The target is a MurNAc-LAA domain-containing protein, possibly just one domain of it. The site is a helix bearing both hydrophobic and charged side chains, together with a neighbouring strand and loops.

Target sequence: MGTSASILTSPNKYTPERLLADSIISAFHADVMLNFHNSKNYASGGQFLSTTLSISDKNVRENNDSFLLYVDALDNPHLDFFYNQDVGLDSNNKLYQVGTMEDIYGVEELVFRFVYHYLESNPDDYFWVADYDWVYSWEDMQKLKSVPYDSDWCYKNPKHSTND

Starting minibinder, 80 residues: MKNLLELLESMTEEQRKSVVEELKRIYKDVRGEDISDEEAEEKIDKFIKELRDAVDKGKDLPGSPDVYEVAQAMSAIVDQ

Computed backbone of the complex, before any changes:
């Protein structure tokens, strides 16, 4: 299994259509290739359940560099609450874990470009790499952008890297 | 959503044509339907109107399959 990550967003603003729209424009500004996989993720009545975005480098010769991003409908059973205390966030705020990304190992630079633009459009959301006890805020991404790129950026606590 | 609306409202004729062709390909691949240029244009225009209404009035986009197929066709602009 590859490394997973997610967007953390407020339940009162999340719709899958909003995430979809924000993901499209984030991909546009990140200068990446965007493909969709809408295979069999519709209910029997035709209601949308989910779609998968594949995000890859525009360099076609290296097009094995991609990650997946899932957009889930509100009534999809995979949509879960996130427990803020696990990452040091205010436990009074409930967040949805959405926009799950898979296979980010080896494409951390693509993920950086996408997440930077996503959080620029959604500065109250967070980026979380699974199994870590920290998140990345819009402020964190701005700080990371202001220094030379670190290929391990999403495996380091952003609050410590600025102090060292 | 606002930034996507701005991009779509500023599409060049060439970009819009690319989106039309991609949407026709998607309907054929996903639904097995051959749709005309006129039908594709109507779906794109409907999506832009719904997106504009959502941005202006704080509404959500409808969750219909047409919304997702039109959104998928925007890859024609992104990938340029």
């Amino acid at each position: 299994m590859g490394t997973s990550a997610s967007i953390l967003t407020s339940p009162n603003k999340y719709t899958p259509e909003r995430l979809l729209a924000d993901s499209i424009i984030s991909a546009f500004h990140a200068d990446v290739m965007l493909n969709f996989h809408n295979s069999k993720n519709y209910a029997s009545g035709g209601q949308f359940l989910s779609t998968t975005l594949s995000i890859s480098d525009k360099n076609v010769r290296e097009n094995n560099d991609s990650f997946l991003l899932y957009v889930d409908a509100l009534d999809n059973p995979h949509l879960d609450f996130f427990y803020n205390q696990d990452v040091g966030l205010d436990s009074n705020n409930k967040l949805y874990q959405v926009g799950t990304m898979e296979d980010i190992y080896g494409v951390e630079e693509l993920v950086f470009r996408f997440v930077y633009h996503y959080l620029e459009s959604n500065p109250d959301d967070y980026f979380w790499v699974a199994d870590y006890d920290w998140v990345y805020s819009w402020e964190d991404m701005q700080k990371l952008k202001s220094v030379p790129y670190d290929s391990d950026w999403c495996y380091k606590n952003p609050k410590h890297s600025t102090n060292d | 959503m606002k930034n996507l609306l701005e991009l779509l409202e500023s599409m060049t004729e060439e970009q819009r044509k690319s989106v039309v062709e991609e949407l026709k390909r998607i309907y054929k691949d996903v639904r097995g339907e051959d749709i005309s240029d006129e039908e594709a244009e109507e779906k794109i225009d409907k999506f832009i109107k719904e997106l504009r209404d959502a941005v202006d009035k704080g509404k959500d986009l409808p969750g219909s399959p047409d919304v997702y197929e039109v959104a998928q066709a925007m890859s024609a602009i992104v990938d340029q």

None of these binders has been made or assayed, and all structures and outcomes are computed.

The binder's first helix lies against target Ala21, Ile25 and Phe28, while its fourth runs from target Tyr42 and Glu17 to the strand at Leu34. Each round mutates the parent, the best design so far, and only an improvement replaces it.

## Round 1: Positions 62 and 72

What does Pro62→Ser + Gln72→Ala do? The variant underperforms badly in silico. In the parent, loop residue Pro62 grazes target Glu17, and Gln72 on the fourth helix rests against target Phe36. The variant cannot be placed reliably. A looser loop or lost packing could be responsible.

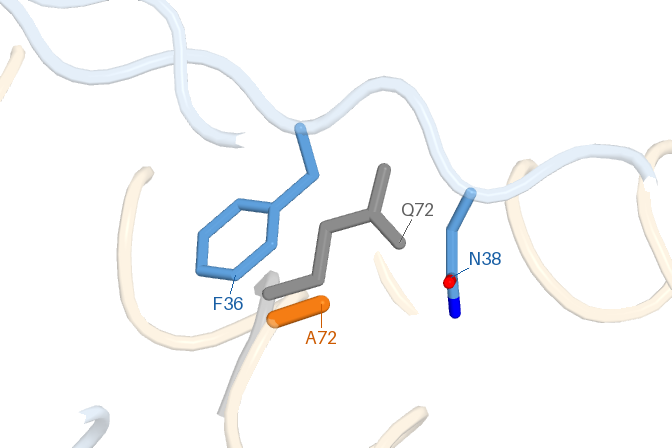
Gln72→Ala near target Phe36 and Asn38, with the old side chain gray, the new one orange and target residues blue. Only one of the repeated predictions is pictured each time, with dashes for its possible hydrogen bonds; only those that persist from model to model count as bonds in the text.

## Round 2: Positions 1 and 7

How does Met1→Ile + Leu7→Tyr fare? Predicted binding is far weaker. The binder's Met1 lies along target Arg18, its backbone hydrogen-bonded to Asp22, while Leu7 meets target Ile25 and Phe28. Branching at the terminus or a larger, more polar ring on that hydrophobic patch may fit poorly, but no dependable structure shows which.

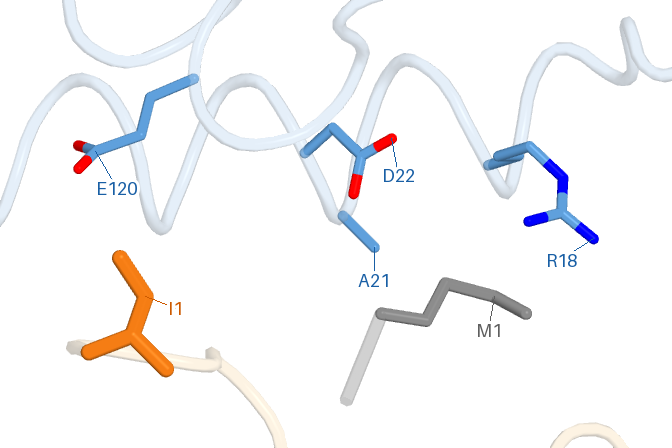
Met1→Ile, overlaid on the parent's pose, near target Arg18, Ala21 and Asp22.

## Round 3: Position 68

Does one hydroxyl matter, as in Tyr68→Phe? The predicted effect is strongly negative. Tyr68, on the fourth helix, sits among target Glu17, Leu20 and Phe48 and hydrogen-bonds to Glu17. Phenylalanine keeps the ring but cannot make that bond. The binder's placement becomes uncertain, suggesting that the bond anchors it.

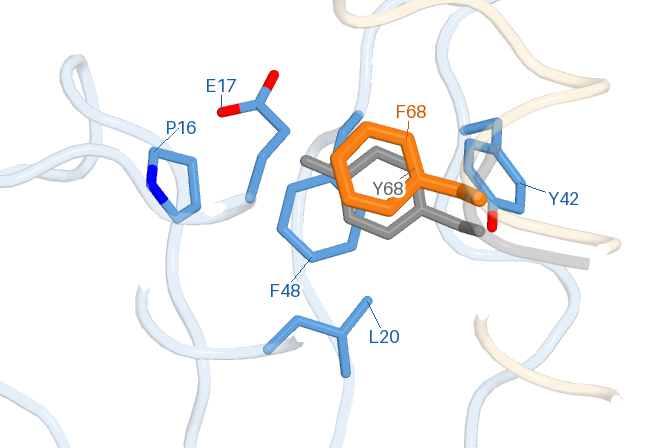
Tyr68→Phe among target Glu17, Leu20 and Phe48.

## Round 4: Positions 60 and 77

What about Asp60→Ser + Ile77→Leu? This pair falls far below the parent in silico, with no clear docking arrangement. Loop residue Asp60 normally touches target Thr15, and helical Ile77 leans on target Phe28. One mutation removes a charge and the other moves a branch point, and their effects cannot be separated.

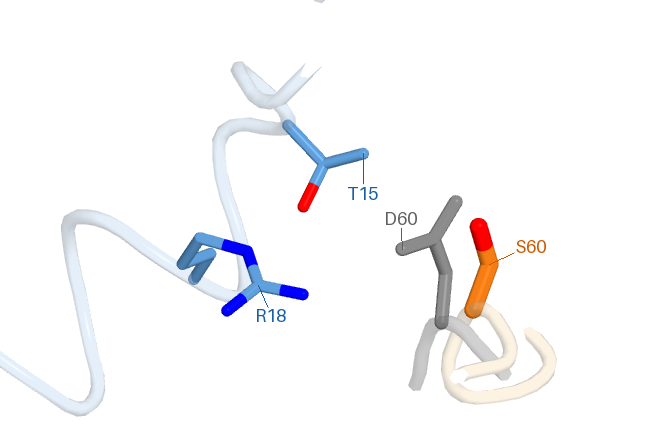
Asp60→Ser, laid onto the parent's pose, beside target Thr15 and Arg18.

## Round 5: Positions 61 and 75

Where does Leu61→Ile + Ser75→Ala lead? It gives much weaker predicted binding. In the parent, Leu61 reaches from the loop to target Glu17, and Ser75 from the fourth helix to target Phe36. Earlier branching might disturb the loop, or the serine hydroxyl might matter, but the modelled complex is too uncertain to say.

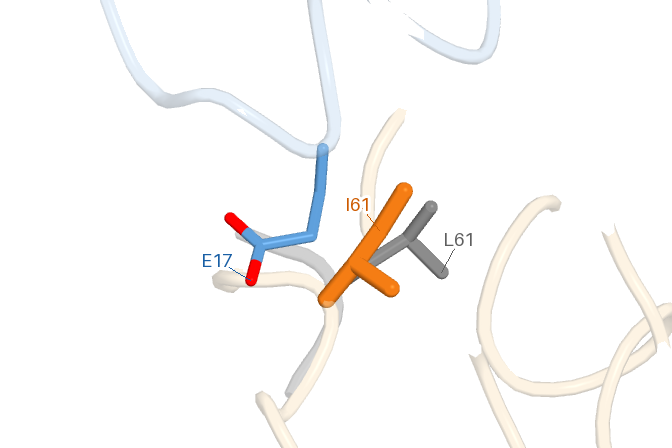
Leu61→Ile, superimposed on the parent's pose, next to target Glu17.

## Round 6: Positions 61 and 78

What happens with the larger side chains of Leu61→Tyr + Val78→Met? The computed effect is large and negative. Leu61 adjoins target Glu17, while Val78, late in the fourth helix, nestles among target Ala27, Phe28 and Leu34, its backbone hydrogen-bonded to Lys58. Either replacement could crowd its neighbours, though no trustworthy pose confirms this.

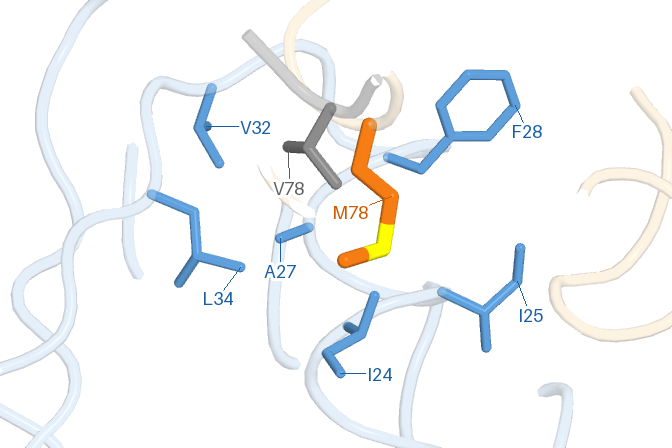
Val78→Met, overlaid on the parent's pose, among target Ala27, Phe28 and Leu34.

## Round 7: Positions 1 and 74

How do the two arginines of Met1→Arg + Met74→Arg perform? They underperform by a wide margin in silico, leaving the interface unresolved. Met1 lies against target Arg18, where a positive charge might be repelled. Met74, on the fourth helix, just brushes target Ile24, an unlikely partner for a charge.

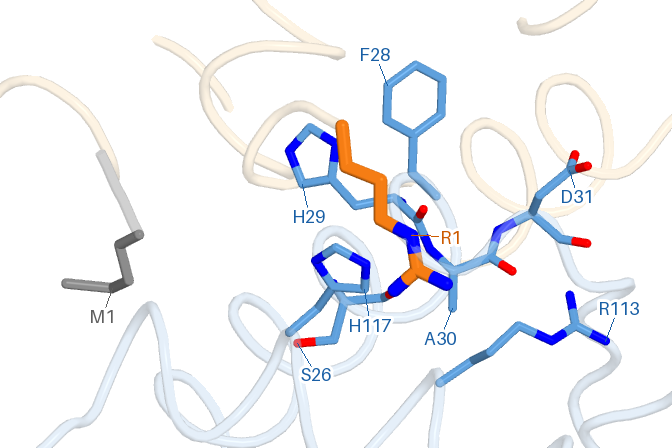
Met1→Arg, laid onto the parent's pose, with target Phe28, His29 and Arg113.

## Round 8: Position 79

What follows from the charge reversal Asp79→Lys? Modelled binding is much weaker. Asp79, at the end of the fourth helix, touches target Met33 and hydrogen-bonds to the backbone of Leu34. The variant has no reliable placement, perhaps because lysine is long and its side chain cannot accept a hydrogen bond.

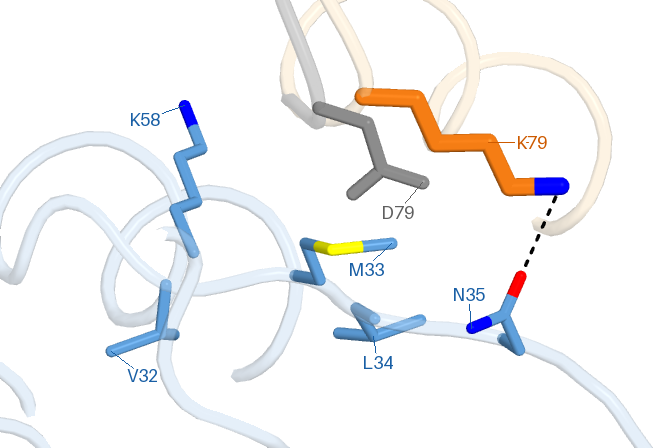
Asp79→Lys beside target Met33, Leu34 and Lys58.

## Round 9: Position 74

And Met74→Arg by itself? The predicted effect is sharply negative. Methionine's light touch on target Ile24 gives way to an ill-defined complex, plausibly because a charge is costly beside a hydrophobic surface. This mutation could account for round 7, so the effect of Met1→Arg remains unknown.

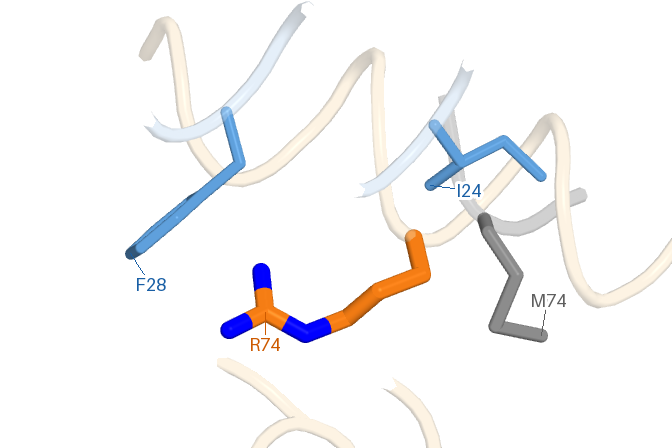
Met74→Arg near target Ile24 and Phe28.

## Round 10: Positions 78 and 79

Do the aromatic rings of Val78→Tyr + Asp79→Phe suit the site? The variant greatly underperforms in silico, and its contacts cannot be read with confidence. Tyrosine may be too large for valine's place among target Ala27, Phe28 and Leu34, and phenylalanine cannot reproduce aspartate's hydrogen bond to the strand.

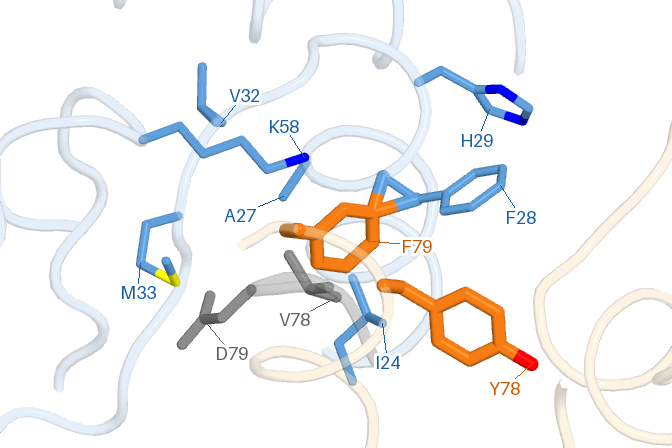
Val78→Tyr + Asp79→Phe near target Ala27, Phe28 and Met33.

## Round 11: Position 60

How much difference does Asp60→Glu make? Predicted binding becomes far weaker, and the pose is doubtful. Glutamate keeps the charge and adds one carbon, so the loop may need aspartate's particular geometry beside target Thr15. That contact alone does not explain so large an effect.

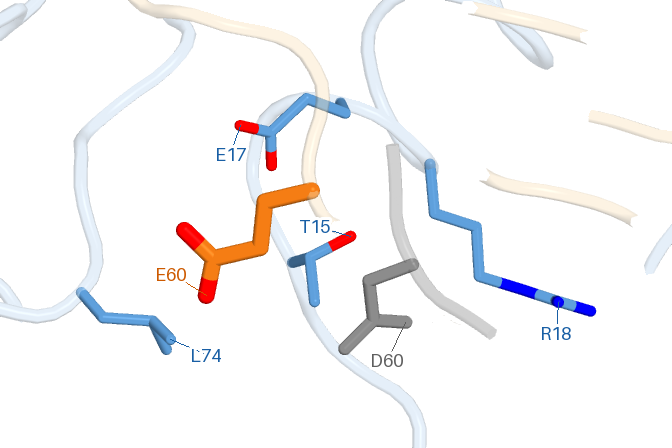
Asp60→Glu near target Thr15, Glu17 and Arg18.

## Round 12: Position 74

What does Met74→Leu bring? It outperforms the parent by a wide margin in silico. Where methionine only skims target Ile24, leucine packs against it. A compact, branched hydrocarbon that favors helices probably matches this surface better than flexible methionine or charged arginine. Leu74 is carried forward in the new parent.

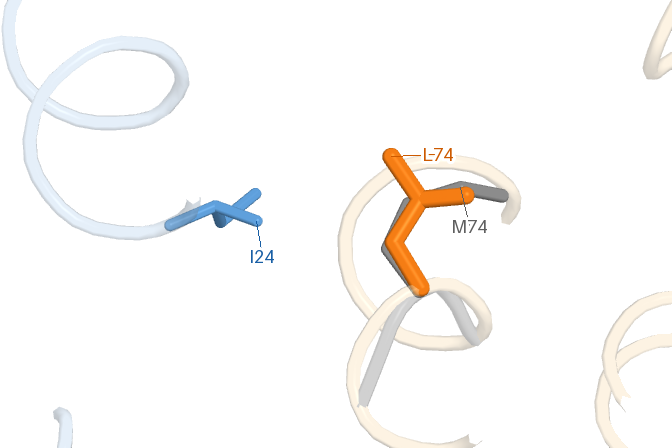
Met74→Leu beside target Ile24.

## Round 13: Position 78

With Leu74 in place, how does Val78→Met behave alone? The predicted effect is heavily negative. Valine's fit against target Ala27, Phe28 and Leu34 is replaced by no convincing arrangement. Unlike round 6, this isolates methionine, whose longer chain may overfill the space.

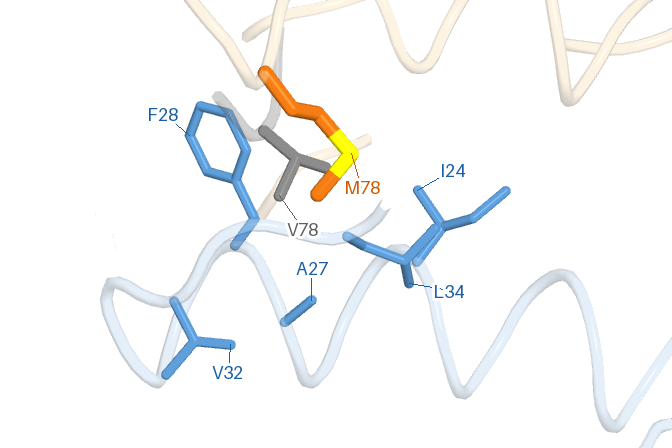
Val78→Met among target Ile24, Ala27, Phe28 and Leu34.

## Round 14: Position 78

Is Val78→Leu any different? It too gives much weaker computed binding and an uncertain pose. Leucine is hydrophobic enough for target Phe28 and Leu34, but is longer than valine and branches farther out. Size and shape therefore seem decisive here.

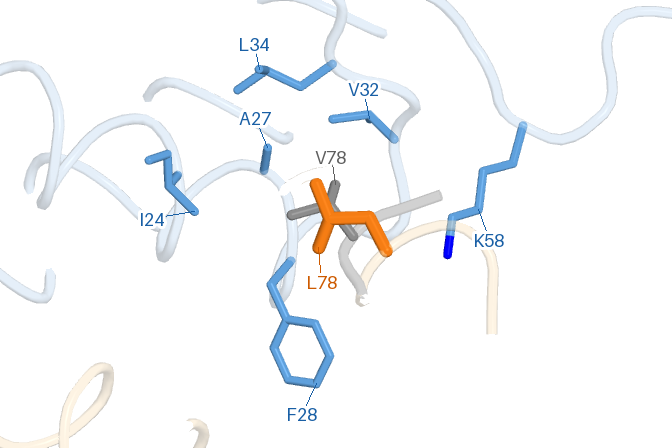
Val78→Leu near target Ala27, Phe28, Leu34 and Lys58.

## Round 15: Positions 69 and 79

What comes of removing two negative charges with Glu69→Tyr + Asp79→Asn? Predicted binding is stronger. On the fourth helix, Glu69 hardly reaches target Tyr42, whereas Tyr69 lies against it. Asn79 preserves aspartate's contact with target Met33 and its hydrogen bond to the Leu34 backbone. Aromatic packing is a plausible cause, but neither mutation is tried alone. Both pass into the new parent.

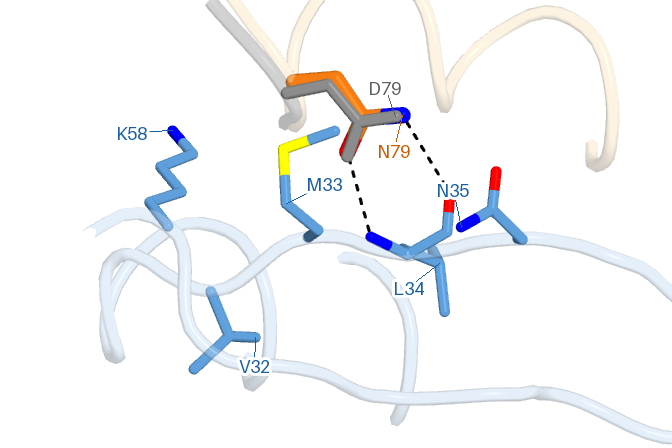
Asp79→Asn beside target Met33, Leu34 and Asn35.

## Round 16: Position 71

How does the much bulkier Ala71→Phe compare? It is about level with the parent in silico. On the fourth helix, Ala71 touches target Leu20. Phenylalanine also reaches target Glu17, Ala21 and Ile24, and binder Ser75 gains contact with target Phe36. The contacts do not explain why this extra packing brings no benefit, and the parent keeps Ala71.

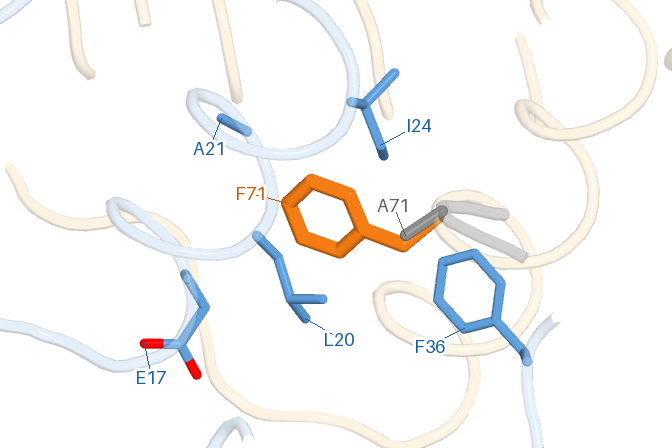
Ala71→Phe among target Glu17, Leu20, Ala21 and Ile24.

## What the predictions favor

The best design is that of round 15, carrying Glu69→Tyr + Met74→Leu + Asp79→Asn. It far outperforms the start in silico, and its interface is predicted with confidence.

Final sequence: MKNLLELLESMTEEQRKSVVEELKRIYKDVRGEDISDEEAEEKIDKFIKELRDAVDKGKDLPGSPDVYYVAQALSAIVNQ

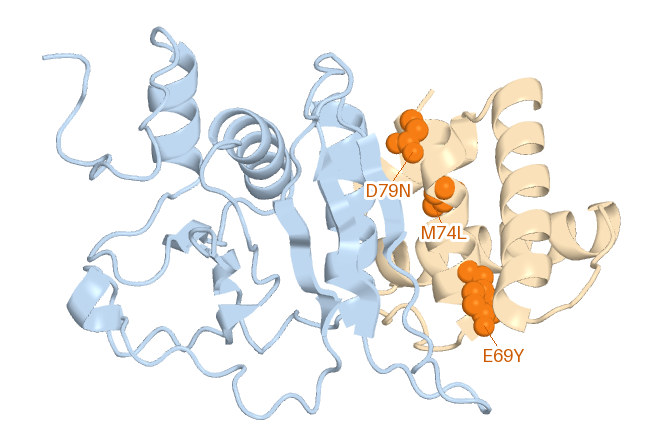
The whole final complex, with the target pale blue, the binder pale orange and side chains that differ from the start as orange spheres.

So what does this target want from a binder? The fourth helix carries most of the modelled interface. There the predictions favor tyrosine at 68 for its hydrogen bond to target Glu17, leucine at 74 against target Ile24, and compact valine at 78 among target Ala27, Phe28 and Leu34. They also favor a short polar residue at 79 that bonds to the target's strand, with Asn79 and Tyr69 supported as a pair. Position 71 accepts alanine or phenylalanine about equally.

Elsewhere, binder Leu4, Leu7 and Ile77 cover the hydrophobic stripe of target Ala21, Ile25 and Phe28, Gln72 meets target Phe36, and aspartate is preferred at 60 beside target Thr15.

The predictions argue against removing the hydroxyl at 68, placing arginine at 74 or lysine at 79, and lengthening the side chain at 60 or 78. Mutations at 1, 7, 61, 62, 72, 75 and 77 appear only in pairs that underperform in silico, so their individual effects remain open.